# Fitting a minibinder to nitrogen regulatory protein P-II

The binder covers one helix of its target, along with parts of a nearby loop and strand, a surface that mixes charged and hydrophobic side chains. The target is nitrogen regulatory protein P-II from Acidithiobacillus, and the 93-residue minibinder meets it with helices 1 and 4.

Target sequence: MHRISAMVQSSRIEDVCKALSVLDVADLTVTEAHGFGRQRGHTTLYPSDGQPFDLLPKAKIEVVVARERLSEVVGFITKAANTGNFGAGKIFVSEILKMVNII

Starting binder: SRERLRKEIVTVLENIKDALKSYEKGNGEDLSKQIKRIEDFIKEMRKAKDVKKLGRKALKYIDKLIKYIEKKDPDLGDYIELQKIIMRDAINN

Predicted structure:
Amino acid sequence: MHRISAMVQSSRIEDVCKALSVLDVADLTVTEAHGFGRQRGHTTLYPSDGQPFDLLPKAKIEVVVARERLSEVVGFITKAANTGNFGAGKIFVSEILKMVNII
Amino acid sequence: SRERLRKEIVTVLENIKDALKSYEKGNGEDLSKQIKRIEDFIKEMRKAKDVKKLGRKALKYIDKLIKYIEKKDPDLGDYIELQKIIMRDAINN
């Protein structure tokens, strides 16, 4: 089992969730946040031009998938989150050591 | 099974193809040679008897593709590398 964590623009949340609902994936969670990152080698945390620091609105969308579904689900998230350029968000893929239900 | 592996590899190659096409449109870059090579691998994969052998050939090309692409756009290179990792793991399992 693998976890896919996608940091996407907040404007793309609905489209990504729709794409994932078509795939019948398990353990879908959405967390709203604000963040920054390297956008083509640039960060907004400490701007050199003296402008105020801004955190950009982001969402973290997480799903758990079987290994065999990784490429399919990554592809759907990427297409749904696409704003015309790569680098607008991030996808993290991690292997789950063990998953248990809370009893 | 061999047919599940074939489907996974084709999905990876199609994701790479779609990413190259999107980058080409958005940046005015000519990636037609690279896209054609990926399309040829997809066609070969759909009829291959030895899916793992053809998959390993495709992995070698994907390595070259990453080196070429990362000079243009490191983020696109990283995406293609993720797709390569998924494909390599599918072949080795």
């Amino acid at each position: 089992m693998h976890r896919i964590s996608a940091m996407v623009q907040s404007s793309r949340i609905e489209d990504v969730c729709k794409a994932l609902s078509v795939l019948d994936v398990a353990d879908l969670t959405v967390t709203e946040a604000h963040g920054f990152g390297r956008q083509r080698g640039h960060t907004t945390l400490y701007p050199s031009d003296g402008q105020p620091f801004d955190l950009l609105p982001k969402a973290k969308i997480e799903v758990v998938v079987a290994r065999e579904r990784l490429s399919e689900v990554v592809g759907f998230i990427t297409k749904a989150a696409n704003t015309g350029n790569f680098g607008a968000g991030k996808i993290f893929v991690s292997e789950i050591l063990k998953m248990v239900n809370i009893i | 099974s061999r047919e599940r592996l074939r489907k996974e590899i084709v999905t990876v190659l199609e994701n790479i193809k779609d990413a190259l096409k999107s980058y080409e449109k958005g940046n005015g870059e000519d990636l037609s040679k690279q896209i054609k090579r990926i399309e040829d691998f997809i066609k070969e994969m759909r009829k291959a008897k030895d899916v793992k052998k053809l998959g390993r050939k495709a992995l070698k090309y994907i390595d070259k593709l990453i080196k070429y692409i990362e000079k243009k756009d490191p983020d696109l290179g990283d995406y293609i590398e993720l797709q390569k990792i998924i494909m390599r793991d599918a072949i080795n399992n």

All structures and binding effects here are computed, not measured, and may be mistaken. Substitutions are always in the binder, and each mutant is compared with the incumbent, the best design so far.

## Around the rim

Problem: Ile85→Leu changes a helix 4 residue with no lasting target contact. Does the mutant gain or lose affinity?

Solution: Neither, by prediction, so it is set aside. Leucine also stays clear of the target, though binder Asp89 gains a salt bridge to target Arg67.

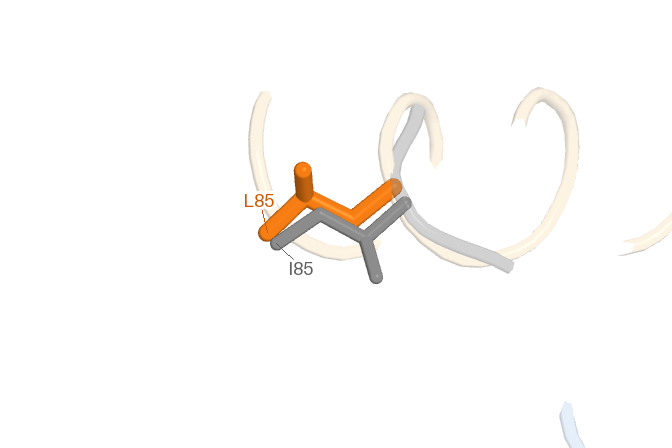
Ile85→Leu is shown with the old side chain gray and the new orange; target residues, blue in close-ups, are too distant to appear. Only one of the repeated predictions is pictured each time, with dashes for its possible hydrogen bonds; the text counts only contacts that most of the models share.

Problem: Ala19→Phe enlarges a helix 1 residue that grazes target Phe86. Is this harmful or helpful?

Solution: Neither, the prediction suggests, and alanine stays. The ring finds no steady partner, while contacts elsewhere are both gained and lost.

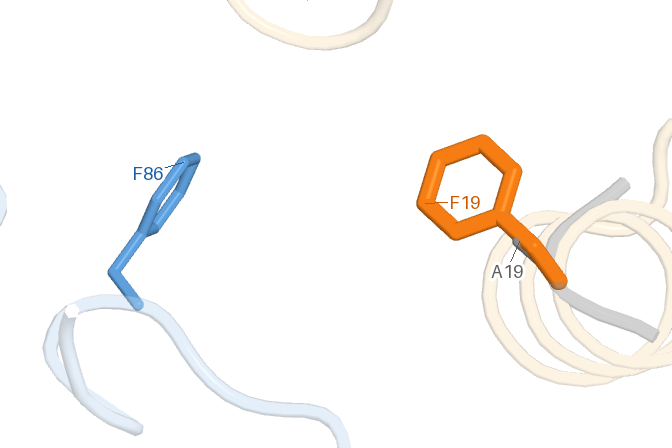
Ala19→Phe is shown beside target Phe86.

Problem: Leu76→Glu replaces a helix 4 leucine resting against target Phe86. Would binding be better or worse?

Solution: It is expected to be similar, and leucine stays. Glutamate gives up that contact, which therefore seems to contribute little.

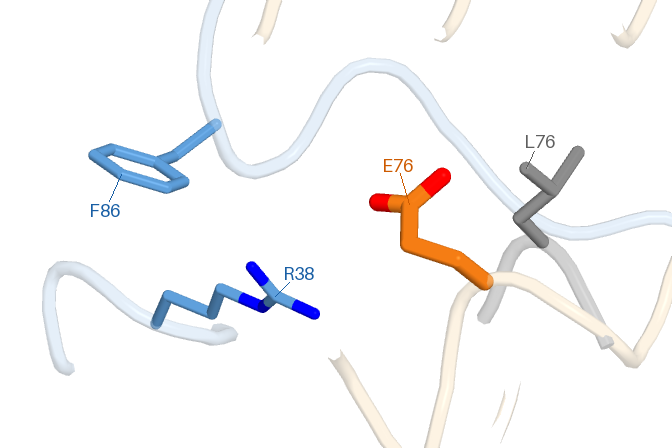
Leu76→Glu appears with target Arg38 and Phe86.

## Along the target helix

Problem: Ile86→Phe alters a helix 4 residue that lies against target Leu70 and Ser71 and makes a backbone hydrogen bond to target Arg67. If the budget covers only improvements, does it qualify?

Solution: It does; predicted binding rises, making this the incumbent. The hydrogen bond goes, as does binder Arg4's contact with target Glu68, but the ring touches target Leu70, Ser71, Val74 and Val93. It probably fills a hydrophobic hollow between helix and strand.

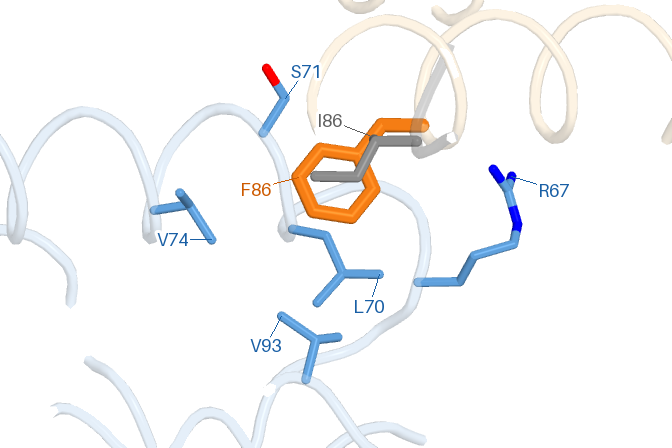
Ile86→Phe sits among target Arg67, Leu70, Ser71, Val74 and Val93.

Problem: Asp18→Met + Phe86→Tyr + Asn93→Ser replaces a helix 1 aspartate salt-bridged to target Lys79, the new ring, and a loop residue without steady contacts. Does the binder stick better?

Solution: No, predicted binding is far worse, and the mutant is dropped. It cannot be placed reliably on the target, so contacts cannot assign blame.

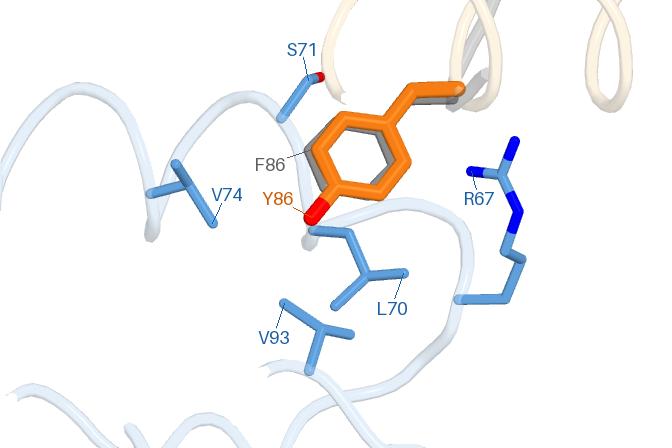
Phe86→Tyr is drawn with target Arg67, Leu70, Ser71, Val74 and Val93.

Problem: Asp18→Trp alone replaces the aspartate that leans on and pairs with target Lys79. Is affinity lost or gained?

Solution: Predicted affinity is gained, and Trp18 is carried forward. It spreads across target Thr78, Lys79 and Asn82, and this broad packing seems worth more than a salt bridge.

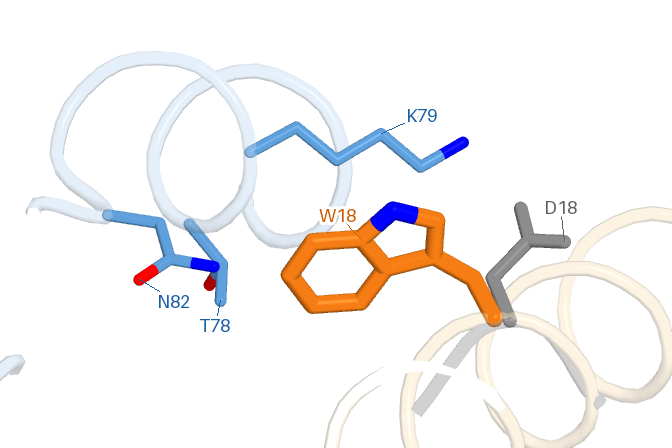
Asp18→Trp faces target Thr78, Lys79 and Asn82.

Problem: Val12→Ala + Trp18→Tyr + Gln83→Asn changes that tryptophan and two neighbors of target Ser71: a helix 1 valine brushing it and a helix 4 glutamine hydrogen-bonded to it. Harmful or helpful?

Solution: Helpful, as modelled, and all three join the incumbent. Tyr18 still covers target Thr78 and Lys79 and hydrogen-bonds to target Asn82. Ala12 still brushes the serine, while Asn83 lets go. Binder Tyr79 gains packing against target Val74 and a hydrogen bond to target Thr78, and binder Arg4 regains target Glu68. The helices may seat better, but no single substitution can take the credit.

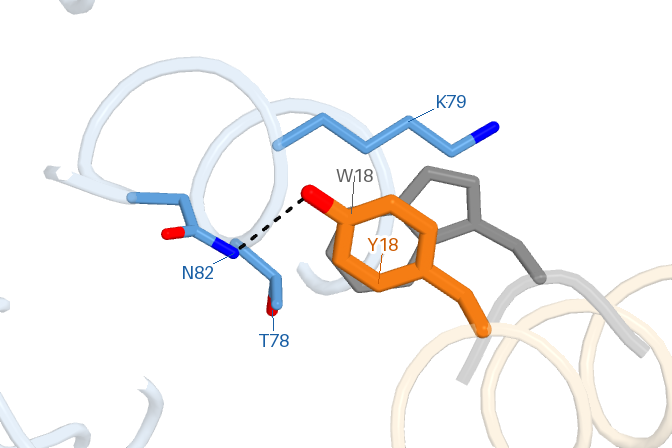
Trp18→Tyr faces target Thr78, Lys79 and Asn82.

Problem: Phe86→His changes the ring touching target Leu70, Ser71, Val74 and Val93. Would binding be better or worse?

Solution: Far worse, by prediction, so phenylalanine stays. Histidine reaches only target Leu70, and is probably too small and polar for this hollow.

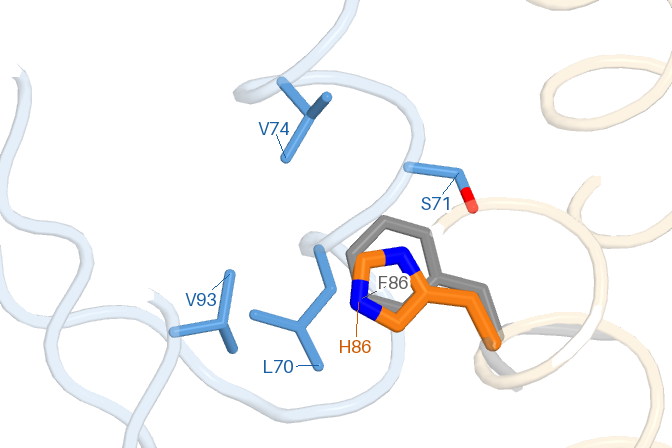
Phe86→His sits among target Leu70, Ser71, Val74 and Val93.

## The two ends of the interface

Problem: Ala90→Gln lengthens a helix 4 residue that just reaches target Arg67. Does it earn a place in a budget reserved for improvements?

Solution: It doesn't; predicted binding falls. Glutamine only skims target Arg67 and Glu68, and that arginine's salt bridge switches from binder Glu8 to binder Asp89, possibly a poor exchange.

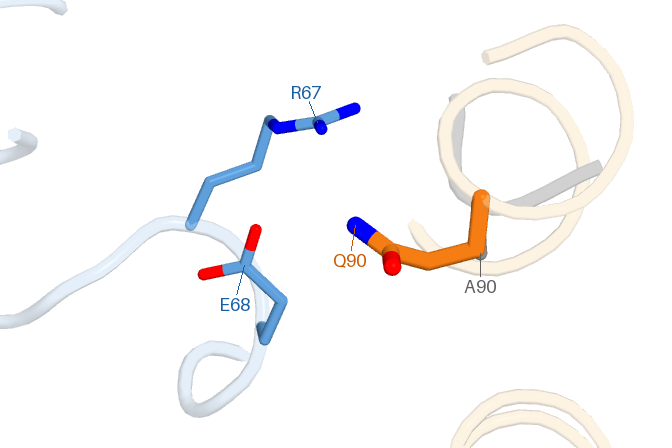
Ala90→Gln appears beside target Arg67 and Glu68.

Problem: Gly26→Asn adds a side chain where helix 1 has no steady target contact. Does the binder stick better?

Solution: No, computed binding stays roughly level, and glycine remains. Asparagine merely grazes target Gly84.

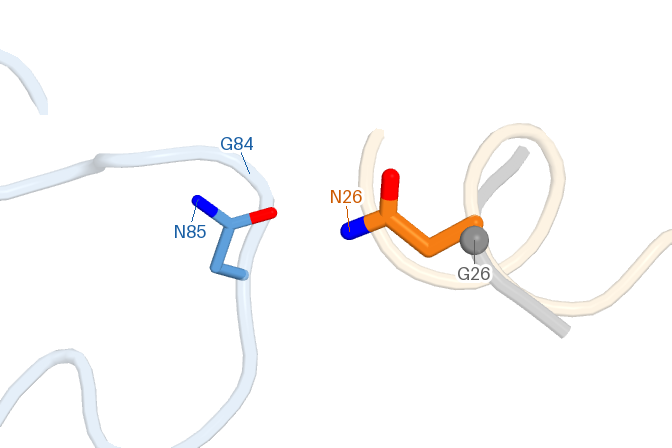
Gly26→Asn appears near target Gly84 and Asn85.

Problem: Asp89→Glu extends a helix 4 acid in faint contact with target Arg67. Does affinity rise or fall?

Solution: Neither is predicted, and aspartate remains. The charge is unchanged and the contact stays faint.

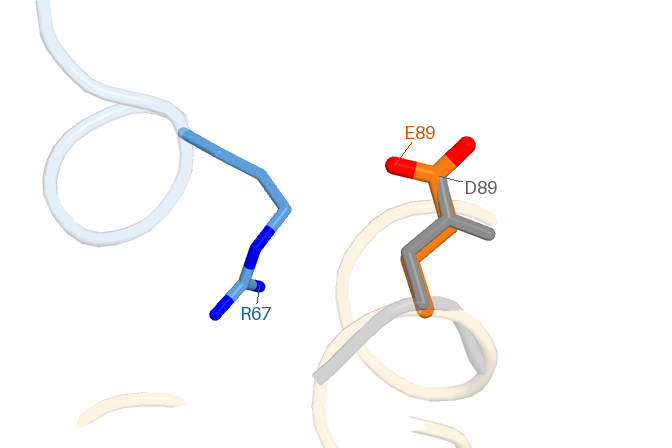
Asp89→Glu is shown beside target Arg67.

Problem: Gly26→Leu + Leu76→Tyr + Tyr79→Ser replaces the unengaged glycine, the leucine on target Phe86, and a helix 4 tyrosine that touches target Val74, Thr78 and Phe86 and hydrogen-bonds to that threonine. Harmful or helpful?

Solution: Harmful, the prediction suggests, and none is kept. Leu26 meets target Asn85 and Phe86, and Tyr76 also meets that phenylalanine, but Ser79 holds nothing. Losing the tyrosine's contacts plausibly outweighs the added loop packing, though no mutant isolates this.

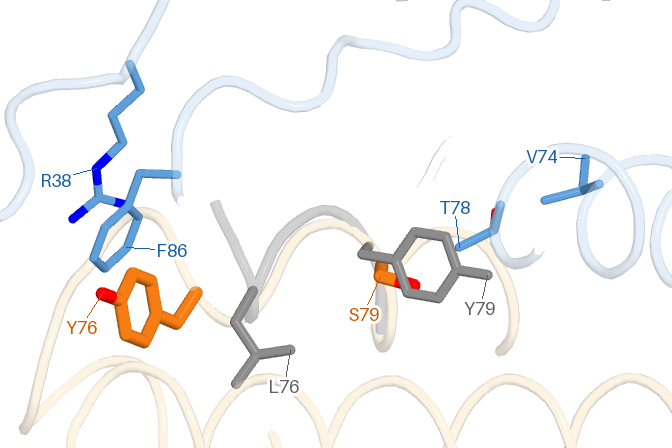
Tyr79→Ser + Leu76→Tyr is drawn with target Arg38, Val74, Thr78 and Phe86.

## The hollow and the helix 1 flank

Problem: Phe86→Tyr, now alone, adds a hydroxyl to the ring lying against target Leu70, Ser71, Val74 and Val93. Better or worse?

Solution: Binding is expected to be far worse, so phenylalanine stays. Tyrosine loses target Val93 while keeping the others, probably because its hydroxyl is costly to bury among hydrophobic side chains. This may also help explain the earlier triple mutant containing it.

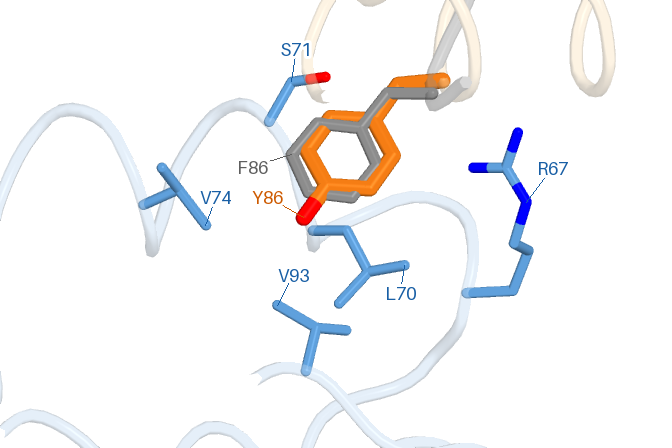
Phe86→Tyr sits among target Arg67, Leu70, Ser71, Val74 and Val93.

Problem: Ser22→Thr adds a methyl to a helix 1 residue brushing target Asn82. Does it qualify as an improvement?

Solution: It doesn't; predicted binding is flat. Threonine touches target Asn82 and Phe86, apparently too lightly to matter.

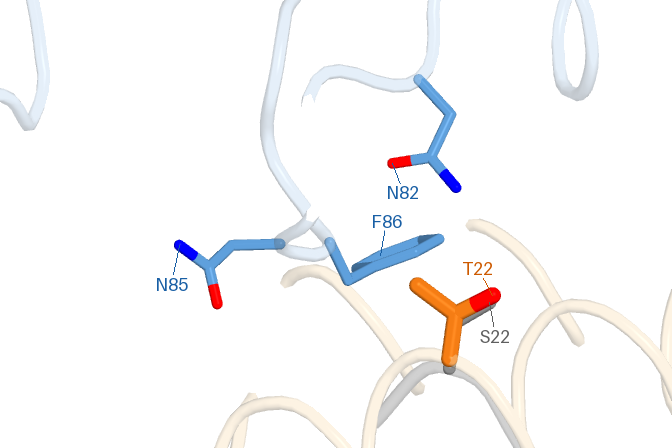
Ser22→Thr appears with target Asn82, Asn85 and Phe86.

Problem: Tyr18→Asp restores the starting residue where tyrosine covers target Thr78 and Lys79 and hydrogen-bonds to target Asn82. Does the binder stick better?

Solution: No, modelled binding worsens, and tyrosine stays. Aspartate offers only the salt bridge to target Lys79, again suggesting that this patch prefers a broad aromatic face.

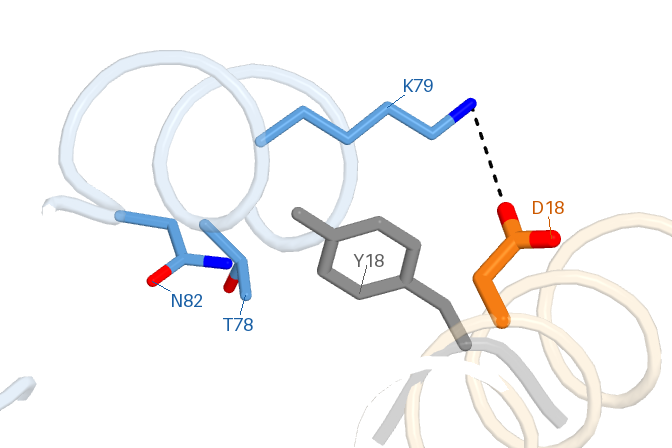
Tyr18→Asp faces target Thr78, Lys79 and Asn82.

Problem: Arg4→Tyr replaces a helix 1 arginine resting on target Glu68. Is affinity gained or lost?

Solution: Lost, by prediction, so arginine stays. Tyrosine finds no steady contact, and binder Glu8 leaves target Arg67 and Glu68, hydrogen-bonding to target Ser71 instead. Earlier mutants shed Arg4's contact without evident harm, so Glu8's broken salt bridge may matter more.

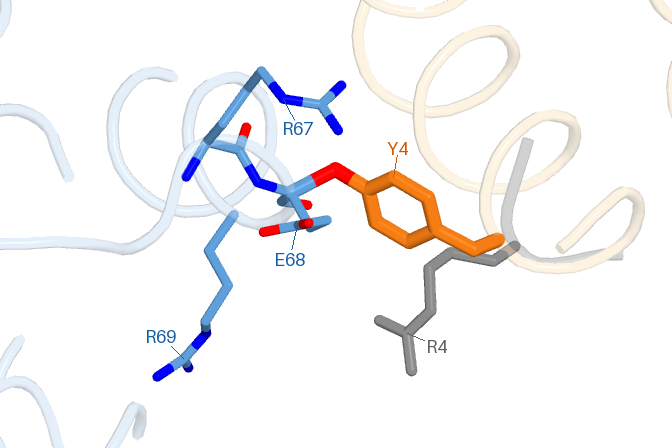
Arg4→Tyr appears with target Arg67, Glu68 and Arg69.

Problem: Tyr18→Asn + Ser22→Val + Leu82→Glu replaces the ring over target Thr78 and Lys79, the serine near target Asn82, and a helix 4 leucine against target Val93. Harmful or helpful?

Solution: Very harmful, as computed, and none is kept. No trustworthy bound arrangement emerges. Removing the ring and placing a charge beside hydrophobic surface are both plausible causes, but cannot be separated.

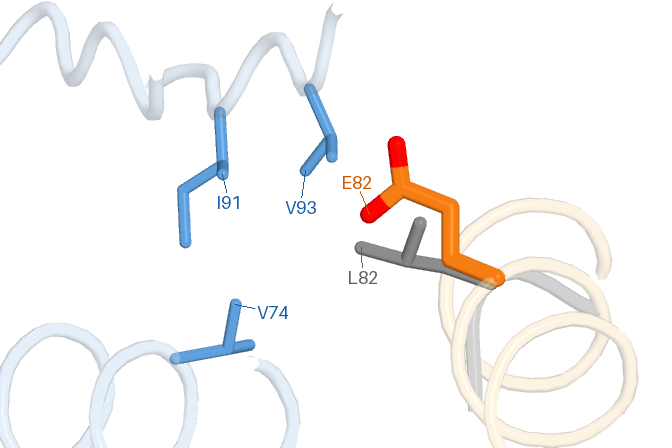
Leu82→Glu, overlaid on the incumbent's pose, is drawn with target Val74, Ile91 and Val93.

Problem: Ala12→Leu enlarges the helix 1 residue grazing target Ser71. Would binding be better or worse?

Solution: Far worse, by prediction, and alanine stays. Leucine presses against the serine, and although hydrogen bonds appear elsewhere, binder Arg4 and Glu8 lose their packing against target Glu68, and binder Thr11 loses target Glu72. Valine and alanine both fit here, so leucine's bulk probably shifts helix 1.

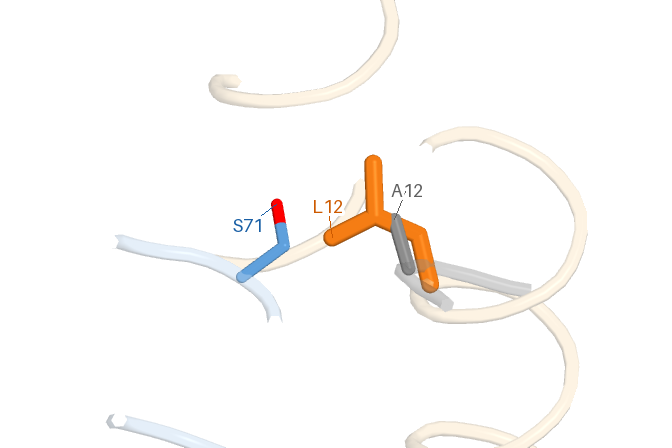
Ala12→Leu is shown beside target Ser71.

## The whole interface

The best design carries Val12→Ala + Asp18→Tyr + Gln83→Asn + Ile86→Phe. It is predicted to bind far better than the starting binder, with a confidently modelled interface.

Final binder: SRERLRKEIVTALENIKYALKSYEKGNGEDLSKQIKRIEDFIKEMRKAKDVKKLGRKALKYIDKLIKYIEKKDPDLGDYIELNKIFMRDAINN

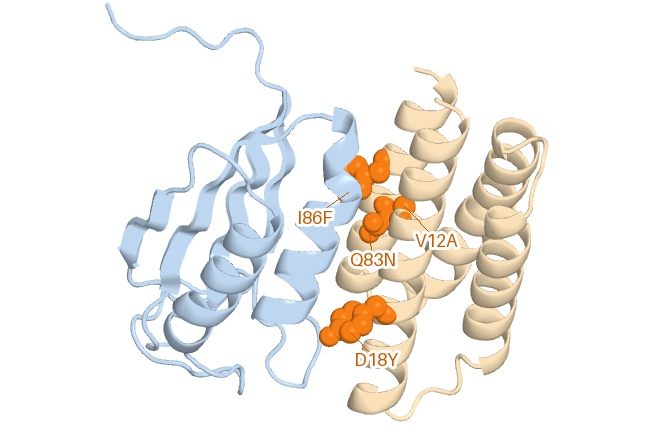
The final complex shows the target in pale blue, the binder in pale orange, and side chains that differ from the start as orange spheres.

The predictions favor phenylalanine at binder position 86, reaching across target Leu70, Ser71, Val74 and Val93, and tyrosine or tryptophan at binder position 18, over target Thr78, Lys79 and Asn82. They also favor a small residue at binder position 12. On less direct evidence, they support keeping binder Tyr79 and Leu82 for packing, and binder Arg4 and Ala90 around the salt bridge from binder Glu8 to target Arg67.

They argue against the polar rings histidine and tyrosine at binder position 86, aspartate at 18 and leucine at 12. The single substitutions tried at binder positions 19, 22, 26, 76, 85 and 89 make little predicted difference.